Designing an antibody Fv against an Enterococcus kinase

Target, a kinase from Enterococcus (possibly a single domain): MEVILLMGLQASGKSTFYKRYFSDSHLRLNLDMLNTRYKEKQLLSTCLEISQSVVIDNTNPTKLDRQRYFQLAGRADVTFIGYYFQSKLAECLKRNQQRTGQAHLPEIALKATAAKLELPDFDEGFSQLYYVTQTADQGFDIKEWENEI

Starting Fv, with heavy (H:) and light (L:) chains each numbered sequentially: VH: DVQLQESGPSLVKPSQTLSLTCSVTGDSVSSGSWSWIRKFPGNRLEYMGYVNYRGNIYYNPSLKSRISITRDTSKNQYYLDLNSVTTEDTATYYCANRIGKYWGQGTLVTVSA VL: DIVLTQSPATLSVTPGNSVSLSCRASQSVGPLFHWYQQKSHESPRLLIKYIYSRASGIPSRFSGSGSGTDFTLSINSVETEDFGMYFCQQSSSPNWTFGGGTKLEIK

Co-folded model of the target and the binder:
Amino acid sequence: MEVILLMGLQASGKSTFYKRYFSDSHLRLNLDMLNTRYKEKQLLSTCLEISQSVVIDNTNPTKLDRQRYFQLAGRADVTFIGYYFQSKLAECLKRNQQRTGQAHLPEIALKATAAKLELPDFDEGFSQLYYVTQTADQGFDIKEWENEI
Amino acid sequence: DVQLQESGPSLVKPSQTLSLTCSVTGDSVSSGSWSWIRKFPGNRLEYMGYVNYRGNIYYNPSLKSRISITRDTSKNQYYLDLNSVTTEDTATYYCANRIGKYWGQGTLVTVSA
Amino acid sequence: DIVLTQSPATLSVTPGNSVSLSCRASQSVGPLFHWYQQKSHESPRLLIKYIYSRASGIPSRFSGSGSGTDFTLSINSVETEDFGMYFCQQSSSPNWTFGGGTKLEIK
């Protein structure tokens, strides 16, 4: 089974990426929907028990924040794949201004998250890592994480 | 620019170890990710495994008990060892970078008594 | 293992016409899906990476599309240099797999 970690600032394209590529095969775990780390942990534990592949659709900004998933799901039969989304603060602030309801965030929250972003590393436990940028026409450009970013 | 060249025996006896070398020029083995792929008679391709720039290794699970991929950064080479070969291991063997942008020319290895 | 099923096995086309090659995965592979070309006595050549992205030096007549389990390679106005084998490949699961190939040949 796969555990996929999406990483990057809010409004960087993570939820759109999930819906486009994973929504028919991977259960989405998202703290904005679940509201608590307790619900997230219980659902992830259940998915691990039944071998249901998941996408962790959160900002996941620091190595410490990501460590919880490797500690909970670190098993020989689990593959960890990471997608780090280009997180240009100015672009994300523009996109956030056009969001409505629960998807909209205060500017201070985006700035705080941007300030603590840490690039992912294979030593965290990823078997595959990718860098993702949004393109025109709501597409995505994907590059392998080969220490060239 | 980047070039890969396979070398090794063209004939190996059953139960022996198949050993191949890939020589890399135009890039450092230590800075890239490098793979082995084979093509069987009948045009079936099989991904055998890779080593990434940090030295982390992936093996195809169907080969995991028999395969070894190693590298020597001082010679700018990486290697394939496949143990306990049978006639079913007869194939053209390619070295390539991980995503297959650069490929060697391929080397046919026949496993025959 | 994720099985990739390519169809048709052989496709005959007159140069100048357009074609589509199909690849179906036994389970979703997300964006980790690629196309290769292999001509006789040559090594494979990367055409399309990550479903849509042409590799460096690939003509714009080649394009990729699809999502989930269903993927298509399109060649607009086939040229004589395009004849050969085409393989799909997935890199989503730990056991990376190839399709069985489609032979593109002159009609």

All structures and effects here come from a prediction model rather than measurement, and real binding may differ.

1. Against the target, L:G30E/L:Y50H is predicted to perform far worse than the starting design. In CDR-L2, L:Tyr50 rests against target Tyr130 and Ile142, while L:Gly30 in CDR-L1 grazes target Tyr21 and Phe22. The mutant cannot be placed reliably. A smaller ring at one site and a charge beside aromatics at the other could both hurt.

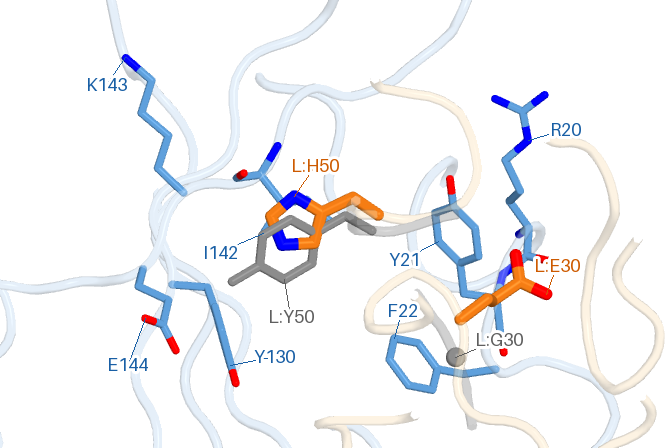
L:Y50H and L:G30E, overlaid on the earlier pose near target Tyr21, Phe22, Tyr130 and Ile142, with old side chains gray, new ones orange and target residues blue. These views use one predicted model apiece and draw its polar contacts as dashes; only those that persist from model to model count as bonds in the text.

2. The L:Y50N/L:S91A mutant is expected to bind much less strongly. Asparagine removes the ring at L:50, and alanine trims CDR-L3's L:Ser91, whose backbone hydrogen-bonds to target Gln128. Again no dependable pose emerges. Since alanine is the smaller change, the lost ring is the likelier cause.

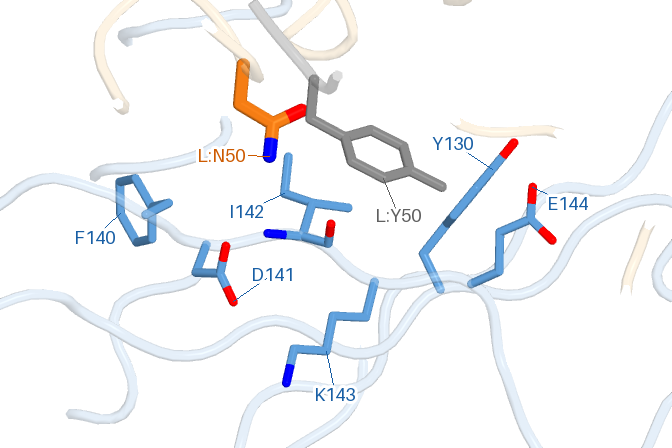
L:Y50N near target Tyr130 and Ile142.

3. Here is the prediction for L:S28N/L:Y50Q: binding is down. L:Ser28 in CDR-L1 only skims target Tyr21 and Ser25, and the mutant's placement is uncertain. Every substitution of L:Tyr50 has had a companion mutation, but together they suggest this hydrophobic patch prefers a large aromatic. The starting design remains the current lead.

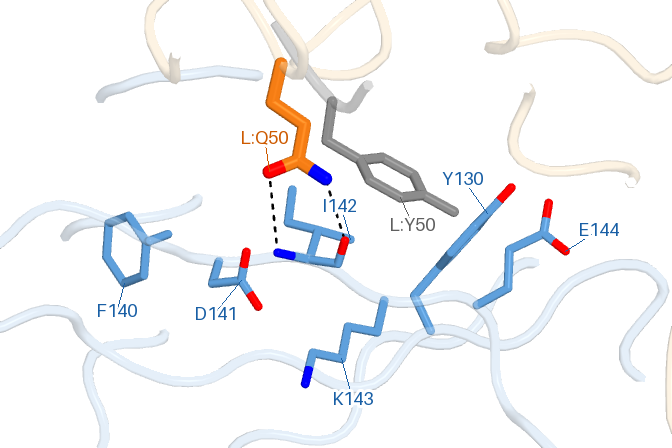
L:Y50Q near target Tyr130 and Ile142.

4. Given H:R54K/L:W96F, the binder is predicted to bind the target worse. H:Arg54 in CDR-H2 forms salt bridges with target Asp121 and Asp123, and L:Trp96 in CDR-L3 brushes Gln128. Both swaps are conservative, and without a trustworthy pose the contacts cannot explain the drop.

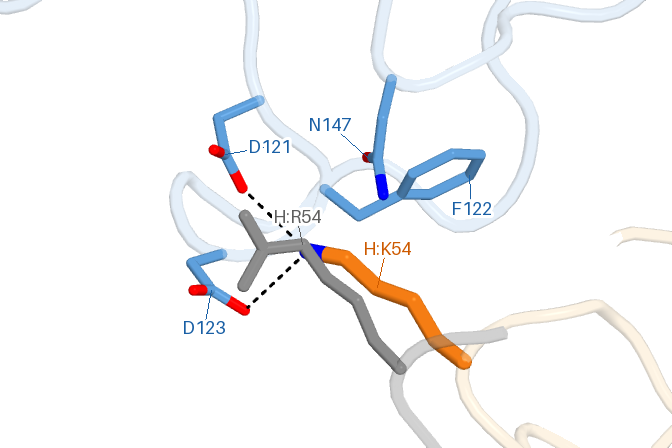
H:R54K near target Asp121, Phe122 and Asp123.

5. H:S30K/H:R54K is predicted to outperform the current lead, and replaces it. H:Lys54 keeps the salt bridges to target Asp121 and Asp123 and also lies against Phe122, which suits a charged tip on a greasy stem. Position H:30 in CDR-H1 has no stable contact before or after, so the credit is unclear. Lysine is evidently acceptable at H:54, casting suspicion on L:W96F in the previous mutant.

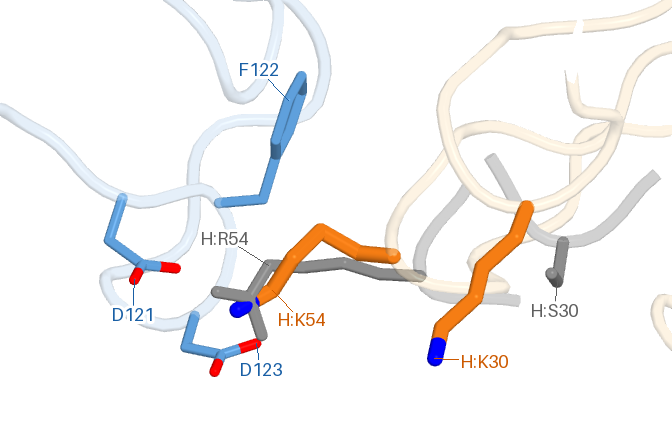
H:R54K and H:S30K, with target Asp121, Phe122 and Asp123.

6. The H:N56Y/L:V29L/L:L32H mutant is expected to bind less strongly. H:Asn56 in CDR-H2 grazes target Phe122, but the tyrosine finds no lasting partner, and neither residue at L:29 has one. In CDR-L1, L:His32 keeps leucine's contact with target Tyr130 and adds packing and a hydrogen bond with Tyr83. However, the contacts of H:Tyr53 with Trp145, L:Tyr50 with Tyr130 and L:Ser91 with Gln128 disappear, which may outweigh that gain.

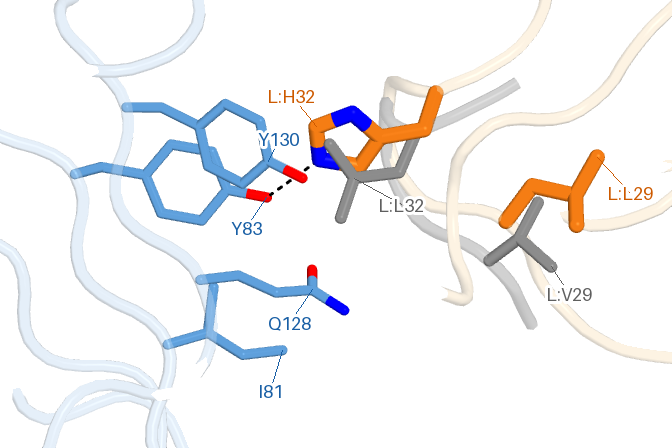
L:L32H and L:V29L, with target Tyr83, Gln128 and Tyr130.

7. For H:N56Y/H:I99N, the call is that predicted binding falls. H:Tyr56 again goes unused. H:Ile99 in CDR-H3 leans on target Glu144, which asparagine hardly reaches, and H:Tyr53 loses Glu146. Thinner packing along this acidic stretch is a plausible cause.

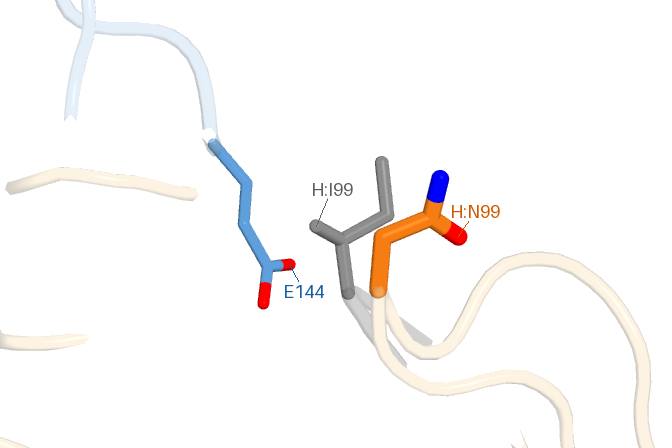
H:I99N beside target Glu144.

8. With H:Y53F/L:S91A, the binder is predicted to bind better, and this becomes the current lead. In CDR-H2, H:Phe53 retains tyrosine's contacts with target Phe122, Glu146 and Asn147, though not Trp145, so the hydroxyl looks dispensable. L:Ala91 loses the backbone hydrogen bond to Gln128, and L:Ser93 now rests on target Glu2 as L:Ser92 gives up its hydrogen bond there. These contacts don't readily explain the gain.

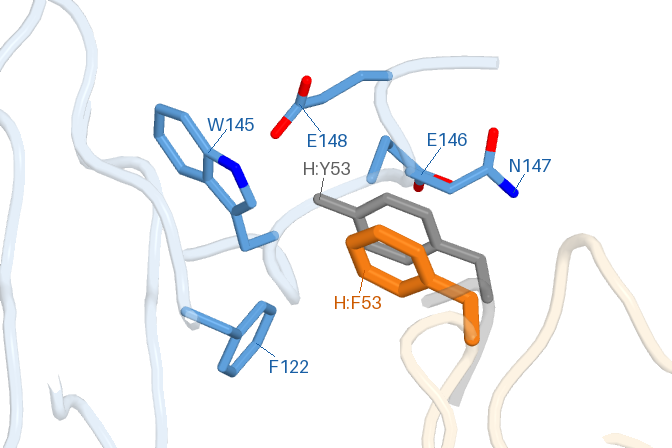
H:Y53F among target Phe122, Trp145, Glu146 and Asn147.

9. Against the target, H:F53L/L:S28T is expected to perform far worse than the current lead. H:Leu53 holds target Phe122 but loses Glu146 and Asn147, suggesting that a broad ring is needed to span them. L:Thr28 sits more snugly on target Ser25 than serine does, while L:Ser93 lets go of Glu2 and Thr79.

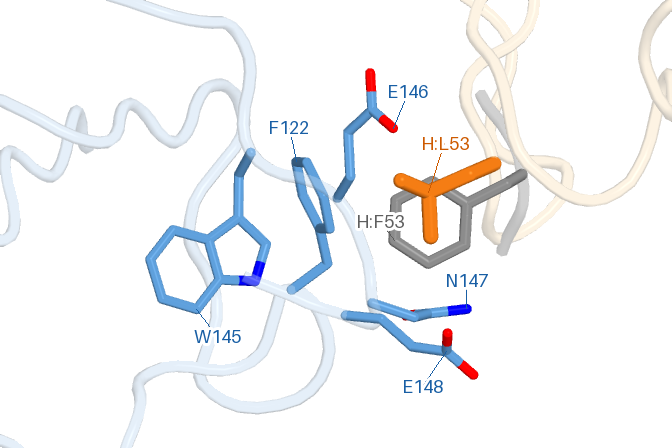
H:F53L near target Phe122, Glu146 and Asn147.

10. The H:N56W/L:W96N mutant is predicted to bind far less strongly. H:Trp56 makes fuller contact with target Phe122, but L:Asn96 loses the light touch on Gln128, and L:Ser93 leaves Thr79. Both mutants replacing L:Trp96 fare poorly, so it may support the loops, although neither isolates it.

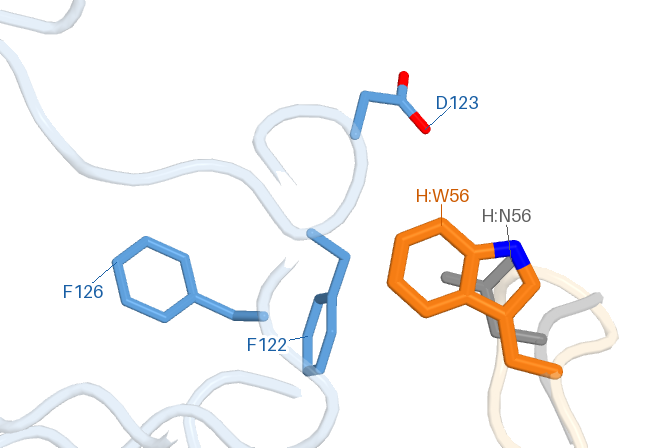
H:N56W near target Phe122, Asp123 and Phe126.

11. The prediction for H:I99H/L:P31V/L:A91H is that binding is sharply down. L:Pro31 in CDR-L1 nestles among target Phe17, Tyr21, Phe22, Tyr83 and Ile142, whereas H:Ile99 and L:Ala91 only skim Glu144 and Gln128. No reliable pose is found. Losing proline's compact, rigid fit is a reasonable suspect, but either histidine could also crowd the interface.

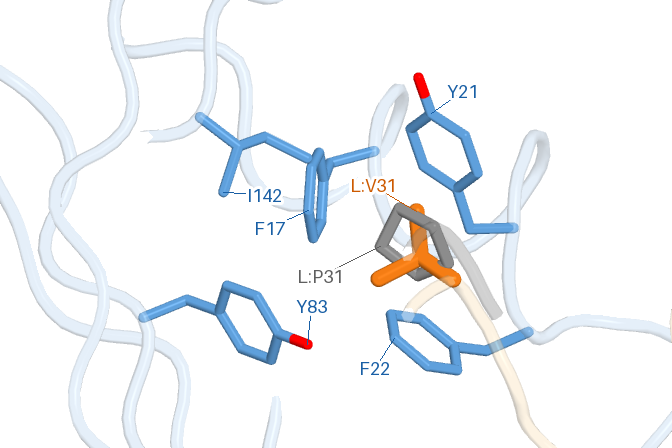
L:P31V among target Phe17, Tyr21, Phe22, Tyr83 and Ile142.

12. If the binder is given H:G32K/H:G100A, it is expected to bind much worse. Neither glycine has a stable target contact. H:Lys32 in CDR-H1 just reaches target Glu146, and H:Ala100 in CDR-H3 touches nothing consistently. Nearby H:Arg98 trades its hydrogen bonds to Gln128 and Tyr130 for one to the Ser127 backbone, and the bond to Glu2 passes from L:Ser93 to L:Ser92. CDR-H3 may need glycine's flexibility to position that arginine.

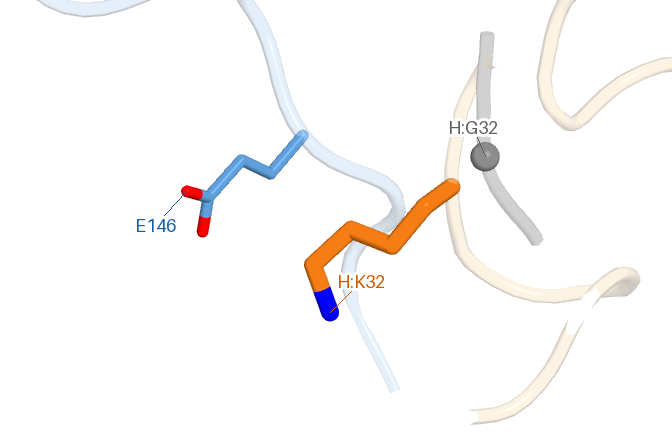
H:G32K beside target Glu146.

13. L:L32H/L:F33L is predicted to perform worse than the current lead. L:His32 again adds target Tyr83 to its Tyr130 contact, while L:33 stays off the target as either residue. H:Phe53 loses Glu146, and H:Arg98 loses its hydrogen bonds to Gln128 and Tyr130. Once more, a local gain seems to come at a cost elsewhere.

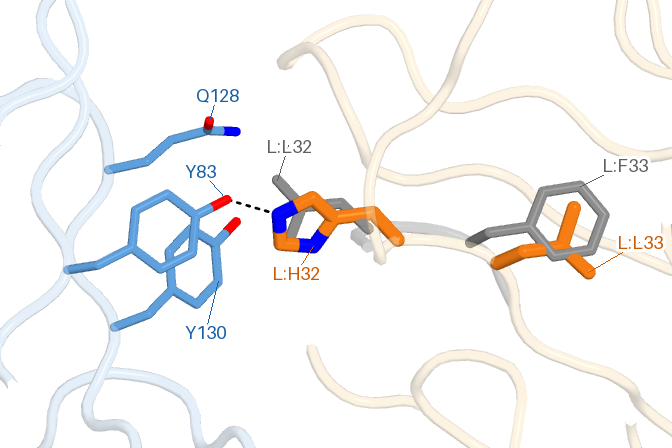
L:L32H and L:F33L, with target Tyr83, Gln128 and Tyr130.

14. The L:F33L/L:S92I mutant is expected to bind much less strongly. In CDR-L3, L:Ile92 presses on target Glu2, which serine only brushes, and the backbones of L:Ile92 and L:Ala91 bond to Gln128. Yet H:Lys54 slips off Phe122, and H:Arg98 loses the same bonds again. L:F33L is shared with the previous mutant and may disturb the Fv's internal packing.

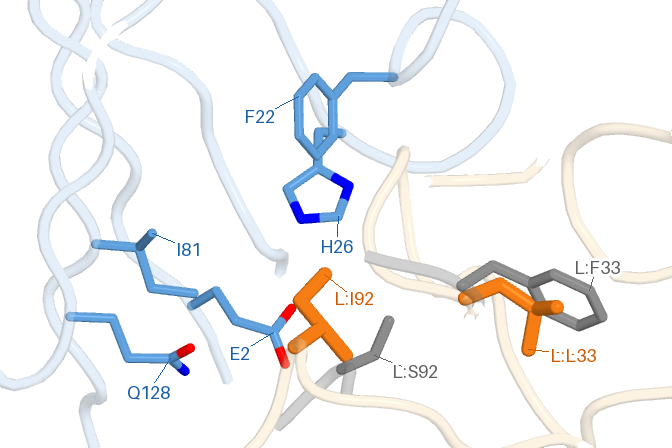
L:S92I and L:F33L, with target Glu2, His26 and Gln128.

15. Here is the call for H:G32K/H:G100A/L:L32H: predicted binding is far lower. H:Lys32 now lies along target Glu146 and forms a salt bridge with Glu148, L:His32 engages Tyr83, and H:Ala100 remains unengaged. The pose moves, bringing L:Tyr52 onto Arg20, while H:Arg98 loses its bonds to Gln128 and Tyr130 and L:Ser93 its bond to Glu2. The new contacts apparently cannot offset this rearrangement.

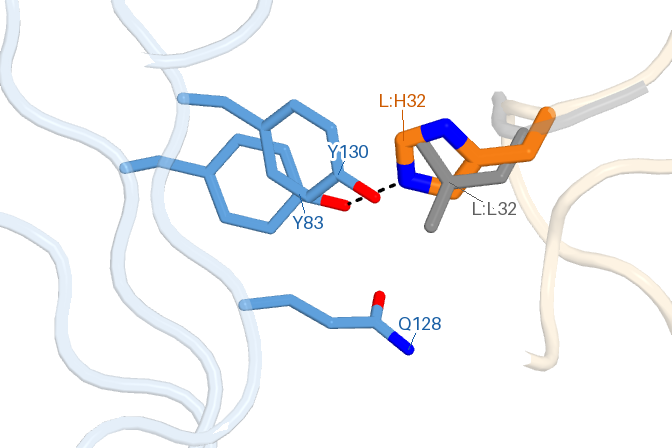
L:L32H near target Tyr83, Gln128 and Tyr130.

16. Given H:G32K/H:S33N/L:S92I, the binder is expected to bind better, making this the current lead. H:Lys32 meets target Glu146 and pairs with Glu148. Where H:Ser33 only grazes Glu144, the longer asparagine lies against it and hydrogen-bonds to both it and the Trp145 backbone. The backbones of H:Lys30 and H:Ser31 bond to Asn147, and H:Asn52 meets Phe122. L:Ile92 engages Glu2 and Gln128 as L:Ser93 releases Glu2 and Thr79, and H:Arg98 keeps its bonds. No single mutation can claim the gain, but it suggests the earlier losses with H:G32K and L:S92I owe more to their companions, H:G100A and L:F33L.

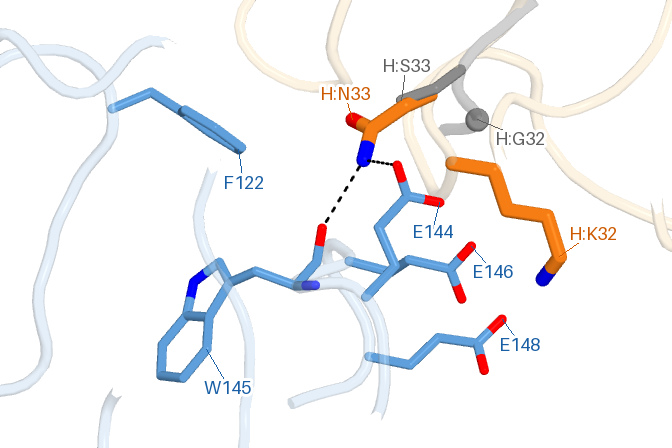
H:S33N and H:G32K, with target Glu144, Trp145, Glu146 and Glu148.

17. Against the target, H:D27N/H:Y50K is predicted to perform far worse than the current lead. H:Tyr50 in CDR-H2 hydrogen-bonds to the backbone of target Ser127, while H:Asp27 in CDR-H1 has no stable contact. The mutant has no dependable pose, perhaps because flexible, charged lysine cannot stand in for a hydroxyl held on a rigid ring.

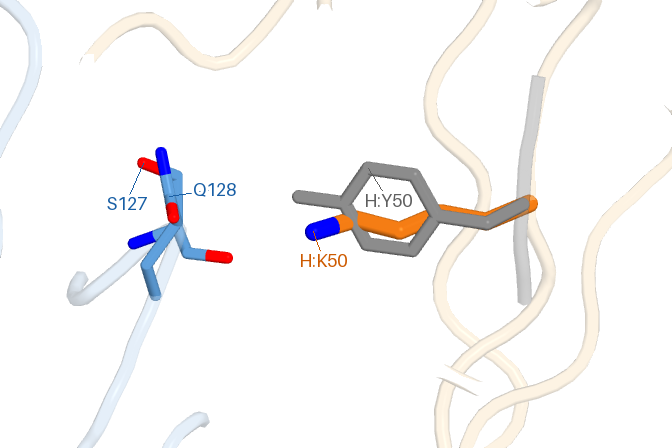
H:Y50K, overlaid on the earlier pose near target Ser127 and Gln128.

The best design is mutant 16, which carries H:S30K/H:G32K/H:S33N/H:Y53F/H:R54K/L:S91A/L:S92I. It has a confidently modelled interface and is predicted to bind far better than the start.

Final sequence: VH: DVQLQESGPSLVKPSQTLSLTCSVTGDSVKSKNWSWIRKFPGNRLEYMGYVNFKGNIYYNPSLKSRISITRDTSKNQYYLDLNSVTTEDTATYYCANRIGKYWGQGTLVTVSA VL: DIVLTQSPATLSVTPGNSVSLSCRASQSVGPLFHWYQQKSHESPRLLIKYIYSRASGIPSRFSGSGSGTDFTLSINSVETEDFGMYFCQQAISPNWTFGGGTKLEIK

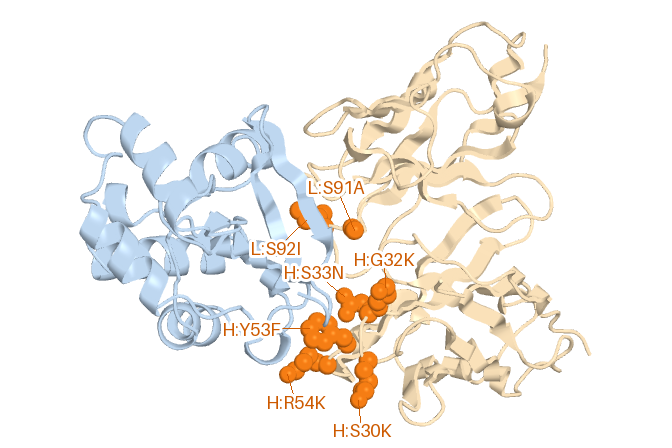
The final complex, with the target pale blue, the binder pale orange and side chains that differ from the start as orange spheres.

So what does this target want? On its acidic side, the predictions favor positive charges: H:Lys54 at Asp121 and Asp123, H:Lys32 at Glu148, and H:Arg98 at Glu144, with the arginine also bonding to Gln128 and Tyr130. They favor a hydrogen-bonding amide at H:33, an aromatic ring at H:53 spanning target Phe122, Glu146 and Asn147, and tyrosine at H:50 for the Ser127 backbone. On the hydrophobic side, they favor compact L:Pro31 in the target's aromatic cluster, with L:Leu32 and L:Tyr50 covering Tyr130. L:Ala91 and L:Ile92 suit the edge at target Gln128 and Glu2.

The predictions argue against smaller polar residues at L:50, leucine at H:53, histidine at L:32, bulky rings at H:56, and changes to H:Gly100, L:Phe33 or L:Trp96, which may hold the loops in shape. Since the mutations come in combinations, these are inferences. Overall, the predictions favor adding contacts while preserving the existing ones, especially those of H:Arg98.